Biochemist: Which surface of the target does this antibody Fv cover?

Structural biologist: A largely helical face of nucleoid-associated protein E3J88_01010 from Anaerolineae, with an adjoining loop and strand. All structures and outcomes here are computed predictions, not laboratory measurements.

Biochemist: Here are the sequences, numbered sequentially along each chain.

Target: MAKLPKLPKAMLEQLQLLQQLLLSAQAELADVTVTGTSGGGAVKVTLTGDQRCVEMSIDPELLKEQDAEMLQDLVMTAMNKALEESRNMAAERLTPLSPDLGEIDPE

Starting antibody: VH: QVQLQQPGAELVKPGASVKVSCKASGYTFTNNIIYWVKQRPGQGLEWIGRINDSLNEINYNQKFKGKATLTVDKSSSTAYMQLSSLTSEDSAVYYCAIYLLLRREIEEYWGQGTSVTVSS VL: DIVMTQSQKFMSTSVGDRVSVTCKASQNIQAKLAWYQQKPGQSPKALIYSAVFRHSGVPDRFTGSGSGTDFTLTISNVQSEDLAEYFCQQYYEKPSTFGAGTKLELK

The two are predicted to dock like this:
């Protein structure tokens, strides 16, 4: 069995509080959304900050083109942009919980 | 700074409806939660419900389903609560509050309250 | 619904004293507890979030503690402007619920 030094009780309590703050911050991500678009807005994908798709909008004019490959490309583009934005959002939300970085970073 | 403006008072008759506004200044609604609270004199605070502005999701306290209807007009950054079928038990001060999401620190602001009086 | 109990409806104190306002939850709410101050004729003012963290602008003499079911708001070096009613609120589950309040009065 690996033996680790015991942390002081006050430090363990501070680590537990930080964990609660991180979990609370991550839970907030479920309450916010980002939208990725493609084709000048013809396709829009909306995800929560924890990456659940909650809305997709496809301009019906795209269906008249009868071009499945173009539609697939537009959907992938919009989805990947929304995924990138959700990752950026998660990174920004968690930054203030790293005191040395959050206090120094002006925005 | 963010401020929430509510009308100060509403005098209404039993059985009628009233729509209480909550207009934000210094902030355009995005990634926020707006919730409403009822306070009767000598009684505590009751959570009525909330609306998530980004998800357009509404959660009501079961006690207020059918009584309160929550809406948001994003273009004017104004939240509304409509109270229907008013009785004397609806006489209270009603507050709106806003949580700003995705802030480095938690930001929460309260309106000054709207006193609703239901009188024959 | 989660019941939040503030067993003391009134507390008498003097300027310079240390007072503690308690709040019990009917079930484990982790640290998802807030404290509010309300003066007559005013809206509630947020003091504490996540049981222990002060909102910006709240004096250091206000300290939150506890987790799980038992929570305390401590006011050290009470000032005359601290005479108000204090409410706890759980936001662990919906509907969010408040304690009945504790009025702090001067002797």
């Amino acid at each position: 069995m690996a033996k680790l030094p015991k942390l002081p009780k006050a430090m363990l309590e501070q680590l537990q509080l930080l964990q609660q703050l991180l979990l609370s911050a991550q839970a907030e991500l479920a309450d916010v959304t980002v939208t990725g678009t493609s084709g000048g807005g013809a396709v829009k994908v909306t995800l929560t900050g924890d990456q659940r798709c909650v809305e997709m909008s496809i301009d019906p004019e795209l269906l008249k083109e009868q071009d499945a490959e173009m539609l697939q490309d537009l959907v992938m583009t919009a989805m990947n942009k929304a995924l990138e934005e959700s990752r950026n959002m998660a990174a920004e939300r968690l930054t203030p919980l790293s005191p040395d970085l959050g206090e120094i970073d002006p925005e | 700074q963010v401020q929430l403006q509510q009308p100060g008072a509403e005098l209404v008759k039993p059985g009628a409806s009233v729509k209480v506004s909550c207009k934000a200044s210094g902030y355009t609604f995005t990634n926020n939660i707006i919730y409403w609270v009822k306070q009767r004199p000598g009684q505590g605070l009751e959570w009525i419900g909330r609306i998530n502005d980004s998800l357009n999701e509404i959660n009501y306290n079961q006690k207020f389903k059918g009584k309160a209807t929550l809406t948001v007009d994003k273009s004017s950054s104004t939240a509304y609560m409509q109270l229907s079928s008013l009785t004397s038990e609806d006489s209270a001060v009603y507050y709106c509050a806003i949580y700003l999401l995705l802030r480095r620190e938690i930001e929460e602001y309260w309106g000054q309250g709207t006193s609703v009086t239901v009188s024959s | 619904d989660i019941v939040m109990t503030q067993s003391q409806k009134f507390m008498s104190t003097s300027v310079g004293d240390r007072v503690s306002v308690t709040c019990k939850a009917s079930q484990n709410i982790q640290a998802k507890l807030a404290w509010y101050q309300q003066k007559p004729g005013q809206s509630p003012k947020a003091l504490i979030y996540s049981a222990v963290f002060r909102h910006s602008g709240v004096p250091d003499r206000f300290t939150g503690s506890g987790s799980g079911t038992d929570f305390t708001l401590t006011i050290s070096n009470v000032q005359s402007e601290d005479l108000a009613e204090y409410f706890c609120q759980q936001y662990y589950e919906k509907p969010s619920t408040f304690g009945a309040g504790t009025k702090l009065e001067l002797k």

What does heavy Leu101→Arg do to target engagement?

Structural biologist: It is predicted to weaken it. In CDR-H3, Leu101 rests against target Glu28, Asp31 and Val32, whereas the arginine candidate has no reliable placement. Despite the nearby acids, this spot seems to prefer nonpolar packing to a long, charged side chain.

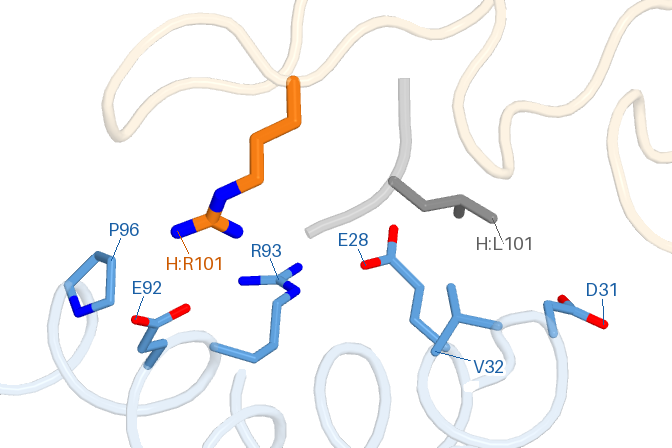
Heavy Leu101→Arg is overlaid near target Glu28, Asp31 and Val32, with the old side chain gray, the new one orange and target residues blue. Here and below, any dashes link polar atoms that lie close in one sampled model; the text follows the consensus of the predictions, so the two can differ.

Biochemist: Is heavy Leu102→Ser predicted to bind more strongly?

Structural biologist: No, more weakly. This CDR-H3 leucine touches target Val32, Met89 and Arg93, and with serine the complex becomes uncertain. A small hydroxyl side chain probably cannot cover that largely greasy patch.

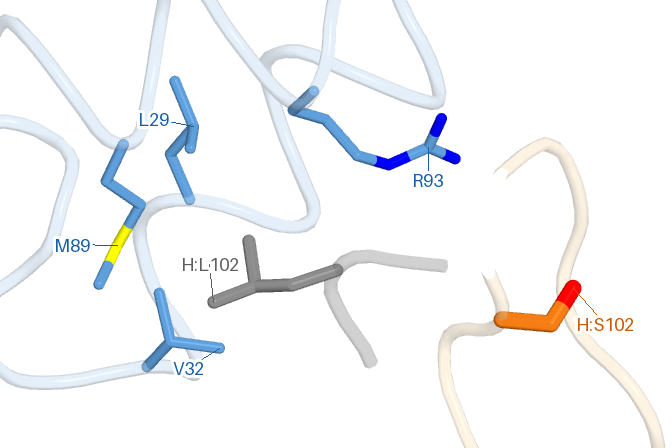
Heavy Leu102→Ser is overlaid near target Val32, Met89 and Arg93.

Biochemist: Does heavy Asn52→Val hurt or help?

Structural biologist: It hurts predicted binding. Asn52 in CDR-H2 hydrogen-bonds to the backbone of target Asp31. Valine's side chain cannot do that, which may be why this candidate finds no convincing fit.

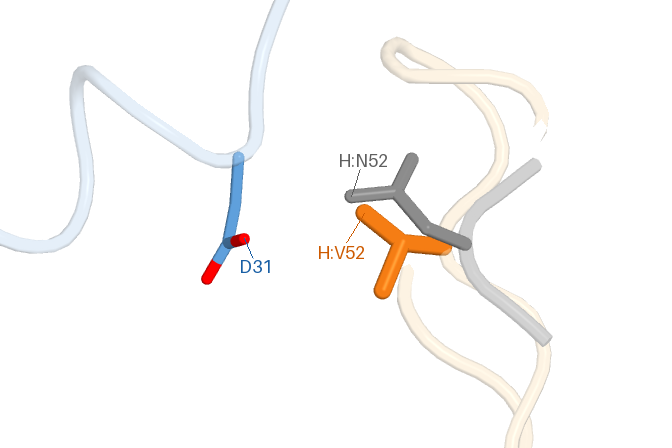
Heavy Asn52→Val is overlaid beside target Asp31.

Biochemist: After light Lys32→Leu, does binding go down?

Structural biologist: No, predicted binding goes up sharply, making this the current lead. The CDR-L1 lysine only grazes target Ser24, while leucine settles against Ser24 and Glu28, suggesting that a compact nonpolar group suits this helix surface.

The antibody also repositions. Heavy Leu55 reaches target Val54, and heavy Leu102 trades its packing against Val32 and Met89 for a backbone hydrogen bond to Arg93. Heavy Leu101 leaves target Glu28, and heavy Glu57 comes close to the similarly charged Asp31.

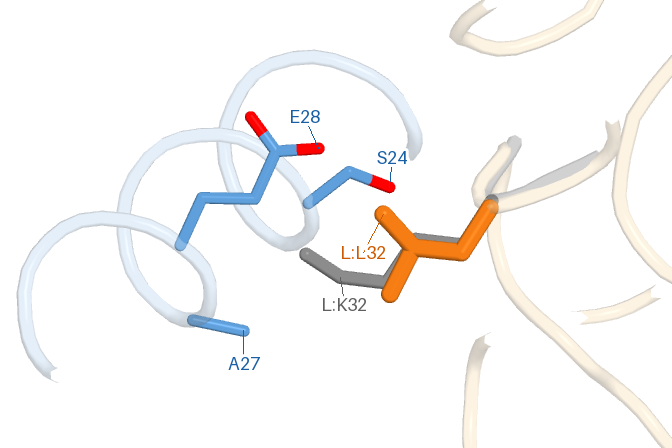
Light Lys32→Leu is shown against target Ser24, Ala27 and Glu28.

Biochemist: Would heavy Phe29→Tyr/light Ile29→Val disrupt binding?

Structural biologist: No, the pair enhances modelled binding and joins the current lead. These positions, in CDR-H1 and CDR-L1, make no lasting target contact before or after. Elsewhere, heavy Leu101 gains a backbone hydrogen bond to target Arg93, and heavy Arg104 meets Thr95. The effect may run through loop shape, and neither swap can be credited alone.

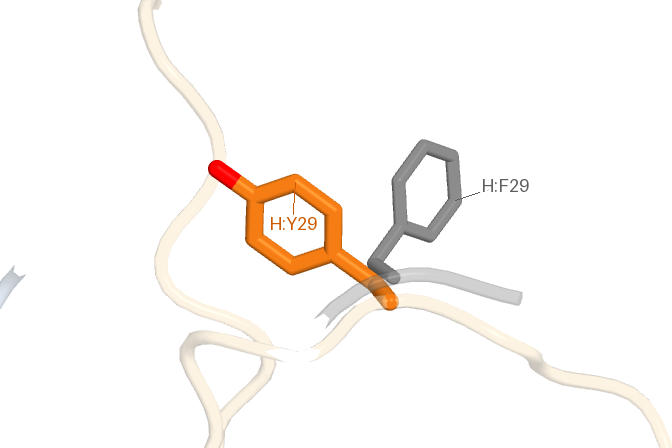
Heavy Phe29→Tyr is shown with no target residue close enough to draw.

Biochemist: Which way does heavy Leu55→Phe shift affinity?

Structural biologist: Steeply downward, in the prediction. Either side chain at this CDR-H2 position lies against target Thr33 and Val54, so the contacts don't explain the drop. A rigid ring may simply fit these strands less well.

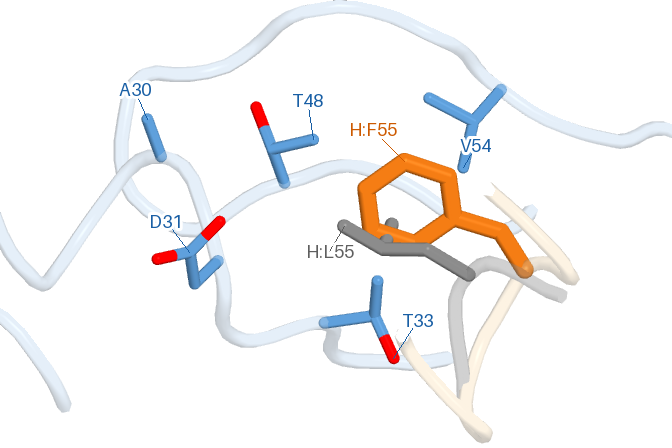
Heavy Leu55→Phe is shown near target Asp31, Thr33 and Val54.

Biochemist: What is the consequence of heavy Ile33→Asn for engagement?

Structural biologist: Much weaker engagement is expected. The CDR-H1 isoleucine leans on target Asp31, while asparagine hydrogen-bonds to that residue's backbone. Heavy Leu55 picks up contact with Asp31, but heavy Leu101 loses its bond to target Arg93. The new polar contact apparently cannot repay these losses, perhaps because the amide must shed water to make it.

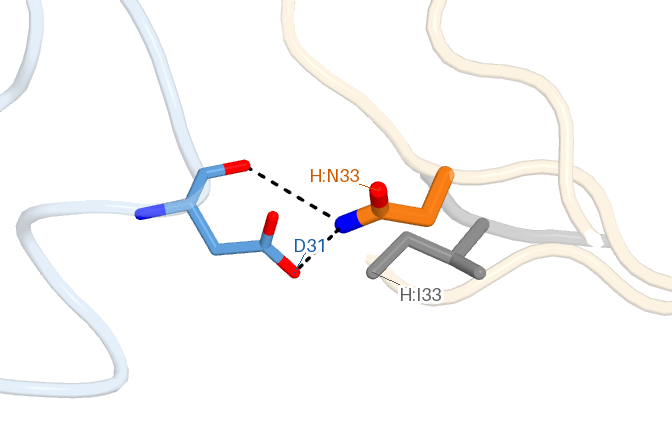
Heavy Ile33→Asn is shown beside target Asp31.

Biochemist: Is the heavy Tyr99→Arg candidate predicted to bind more strongly?

Structural biologist: Yes, it appears to, and it becomes the current lead. Neither residue at this CDR-H3 position consistently touches the target, so no direct contact accounts for the gain. Added positive charge might complement the acidic surface from a distance.

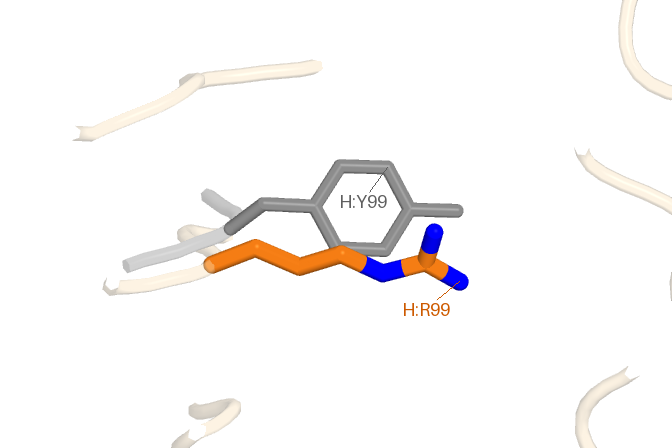
Heavy Tyr99→Arg is shown with no target residue near enough to include.

Biochemist: Does heavy Leu102→Ile help or hurt?

Structural biologist: It hurts computed binding badly. Leucine's backbone bonds to target Arg93, but isoleucine holds no stable contact and the antibody shifts. Heavy Leu101 leaves target Asp31, while heavy Arg103 loses both Met89 and its backbone bond with Arg93. Branching next to the backbone may distort the loop. Since serine also fares worse, leucine's shape probably matters alongside its greasiness.

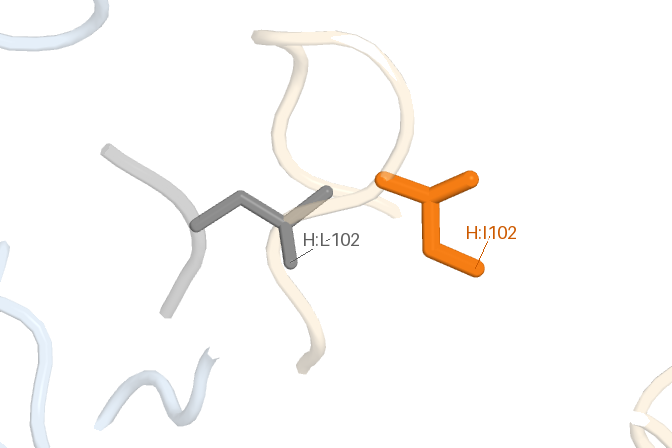
Heavy Leu102→Ile is shown with no target residue within drawing range.

Biochemist: Does binding fall with heavy Asn31→Thr/heavy Leu101→Asn?

Structural biologist: Yes, it is predicted to fall a long way. Asn31 in CDR-H1 touches target Val32 and bonds to the backbone of Thr33, whereas threonine merely brushes Thr33. At heavy 101, asparagine keeps target Val32 but gives up Asp31 and Arg93, and heavy Arg103 loses Met89. New hydrogen bonds from light Ser50 and Tyr91 to target Glu28 evidently don't compensate. Either swap could be responsible.

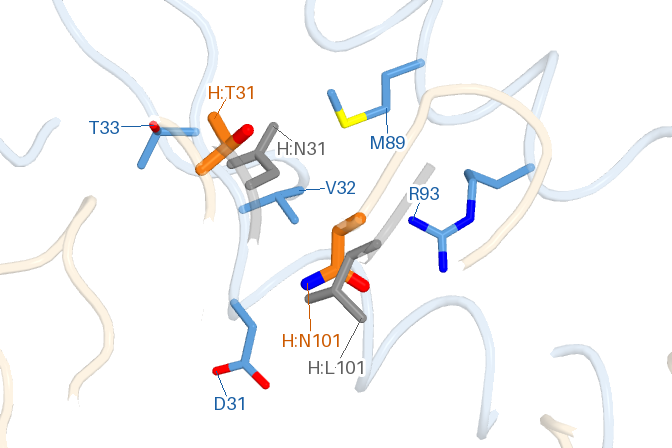
Heavy Asn31→Thr/heavy Leu101→Asn is shown near target Asp31, Val32, Thr33 and Arg93.

Biochemist: Would heavy Leu55→Phe/light Gln30→His disrupt binding?

Structural biologist: Yes, severely, as modelled. The antibody moves, and phenylalanine touches target Arg52 and Val54, abandoning Asp31 and Thr33. In CDR-L1, Gln30 nestles against target Leu23 and Ser24, bonding to the serine's side chain and backbone, while histidine bonds to Gln20 instead. Heavy Arg103 loses its Met89 and Arg93 contacts, and light Phe53 replaces light Val52 on target Leu21. Phenylalanine is already costly alone, so histidine's share is unclear.

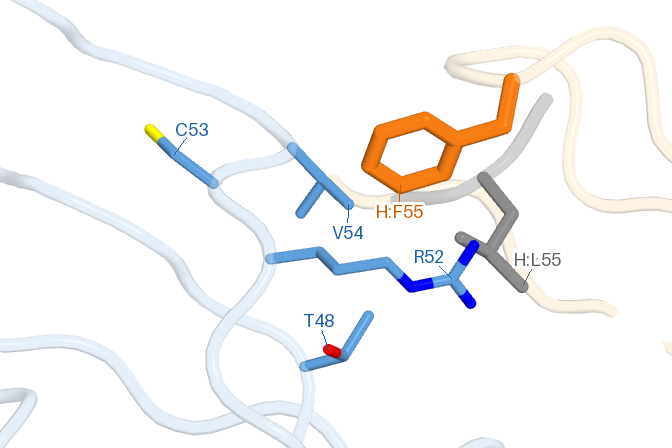
Heavy Leu55→Phe is shown near target Thr48, Arg52 and Val54.

Biochemist: In which direction does light Ala31→Tyr move affinity?

Structural biologist: Predicted affinity drops greatly. This CDR-L1 alanine tucks against target Gln20 and Leu21, and its backbone bonds to Ser24. Tyrosine retains only Gln20. Light Gln30 also loses target Leu23, and light framework Ser67 loses Leu17 and Gln20, as though the ring props the chain away from the helix.

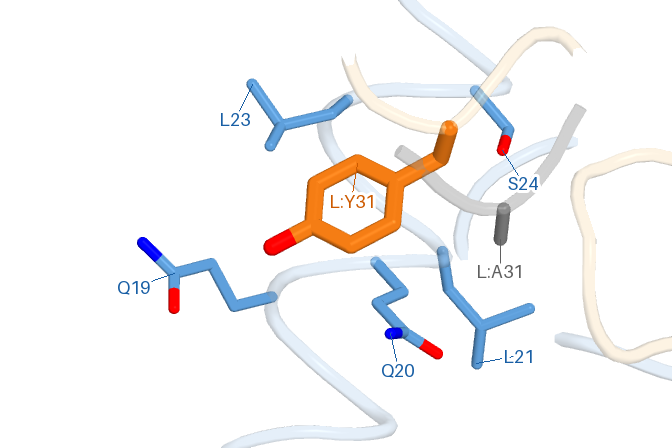
Light Ala31→Tyr is shown against target Gln20, Leu21 and Ser24.

Biochemist: What does light Val52→Ile mean for engagement?

Structural biologist: Essentially no change is predicted, so the current lead keeps valine. Both residues reach from CDR-L2 to target Leu17 and Leu21, a hydrophobic patch that seems to accept the extra carbon without rewarding it.

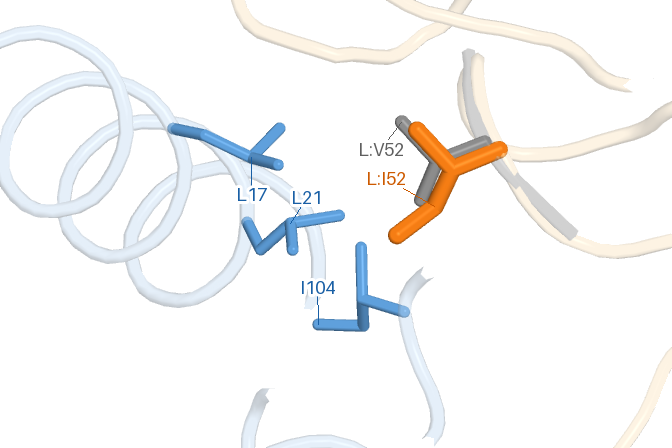
Light Val52→Ile is shown beside target Leu17 and Leu21.

Biochemist: Is heavy Arg104→Phe expected to bind more strongly?

Structural biologist: No, far more weakly. The CDR-H3 arginine lies along target Glu92 and Thr95. Phenylalanine instead meets Glu85 and Asn88, with a backbone bond to Glu85, and the whole antibody shifts. Heavy Ser54 and Leu55 gain contacts with target Val54 and Arg52 respectively, but heavy Asn31 and Asn52 lose their hold on target Asp31 through Thr33. A flexible cation probably suits this acidic helix better than a ring does.

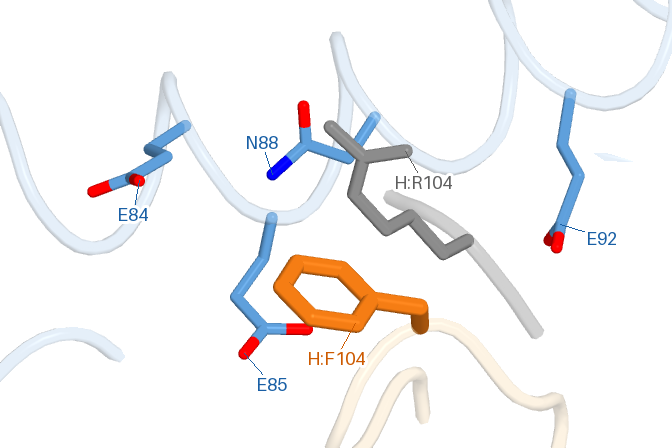
Heavy Arg104→Phe is shown near target Glu85, Asn88 and Glu92.

Biochemist: Is heavy Ser54→Arg a help or a hindrance?

Structural biologist: A hindrance to predicted binding. In CDR-H2, arginine keeps serine's contact with target Thr33 and adds a hydrogen bond to Thr46 and a salt bridge to Glu55. Light Phe53 also gains target Leu21. Those gains leave the result unexplained, though immobilizing and desolvating arginine could cost more than they return.

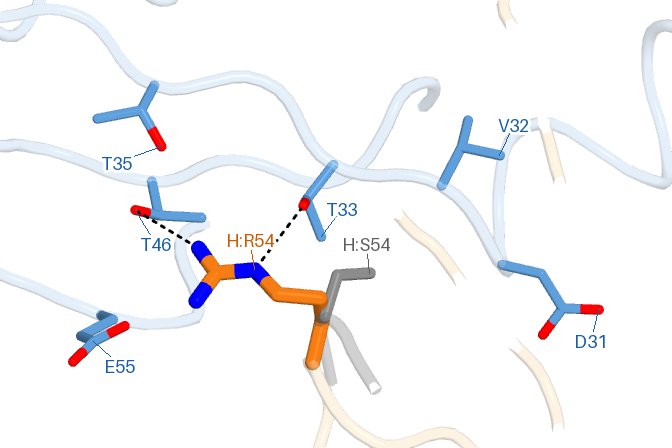
Heavy Ser54→Arg is shown near target Thr33, Thr46 and Glu55.

Biochemist: After heavy Leu55→Pro/light Leu32→Ile, does binding decline?

Structural biologist: Yes, a large decline is predicted. Heavy Leu55 covers target Asp31, Thr33 and Val54, and light Leu32 covers Ser24 and Glu28, but this candidate cannot be placed with confidence. Proline may constrain CDR-H2 and isoleucine may fit the helix poorly, although their effects can't be separated.

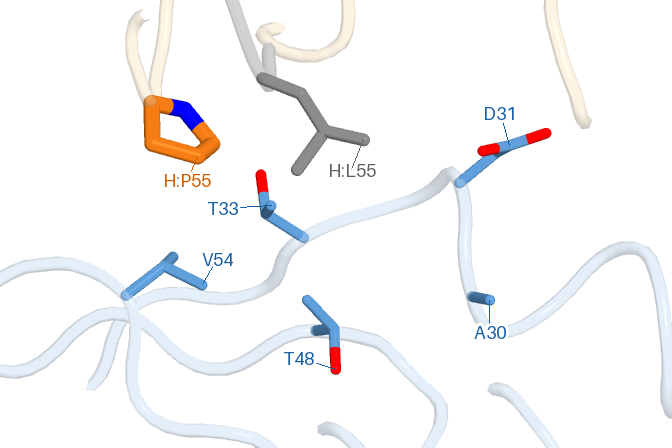
Heavy Leu55→Pro is shown near target Asp31, Thr33 and Val54.

Biochemist: Would heavy Leu55→Ala/light Gln30→Glu disturb binding?

Structural biologist: Yes, computed binding suffers greatly, and no dependable arrangement emerges. Alanine probably falls short of the strands that leucine reaches. Glutamate lacks glutamine's hydrogen-bond donor and would put a charge beside target Leu23 and Ser24. Either or both could matter.

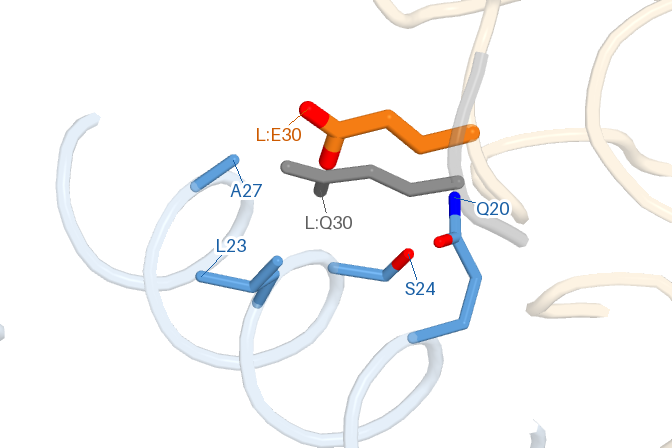
Light Gln30→Glu is shown beside target Gln20, Leu23 and Ser24.

Biochemist: Where does heavy Arg50→Asn/light Asn28→Leu take affinity?

Structural biologist: Downward, by prediction. Arg50 in CDR-H2 forms a salt bridge with target Asp31, while Asn28 in CDR-L1 only skims Gln20. Neither replacement keeps a contact, and light Ala31 loses its bond to target Ser24. The missing salt bridge is a plausible cause, but the swaps come together.

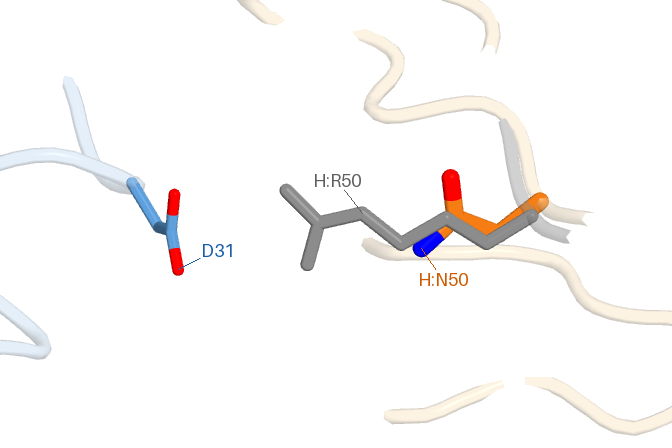
Heavy Arg50→Asn is shown beside target Asp31.

Biochemist: Which design comes out best overall?

Structural biologist: The one carrying heavy Phe29→Tyr/heavy Tyr99→Arg/light Ile29→Val/light Lys32→Leu. It is predicted to bind far better than the starting antibody, with moderate confidence in its interface.

Its sequence is: VH: QVQLQQPGAELVKPGASVKVSCKASGYTYTNNIIYWVKQRPGQGLEWIGRINDSLNEINYNQKFKGKATLTVDKSSSTAYMQLSSLTSEDSAVYYCAIRLLLRREIEEYWGQGTSVTVSS VL: DIVMTQSQKFMSTSVGDRVSVTCKASQNVQALLAWYQQKPGQSPKALIYSAVFRHSGVPDRFTGSGSGTDFTLTISNVQSEDLAEYFCQQYYEKPSTFGAGTKLELK

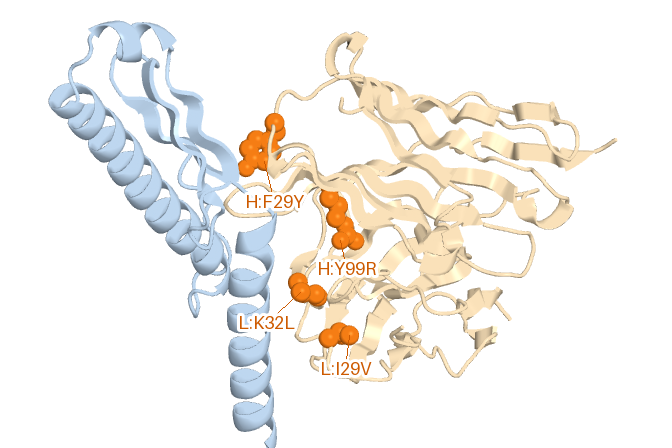
The whole final complex shows the target in pale blue and the antibody in pale orange, with side chains that differ from the start as orange spheres.

Biochemist: So what does this target want from a binder?

Structural biologist: Around target Asp31, Val32 and Thr33, the predictions favor aliphatic packing from heavy Ile33, Leu55 and Leu101, hydrogen-bonding amides at heavy 31 and 52, and a salt bridge from heavy Arg50. Along the target helix bearing Glu92 and Arg93, they favor leucine at heavy 102 and intact CDR-H3 backbone bonds, with heavy Arg103 pairing with Glu85 and Glu92 and heavy Arg104 alongside. Arginine at heavy 99 helps without steady contact.

For the target helix from Leu17 to Glu28, they favor leucine at light 32, a small residue at light 31, and valine or isoleucine at light 52, with light Gln30 retained for its bonds to Ser24.

They disfavor aromatic bulk at heavy 55, heavy 104 and light 31, polar replacements for the heavy chain's aliphatic contacts, and branching near the backbone at heavy 102. An added hydrogen bond or salt bridge does not by itself improve predicted binding.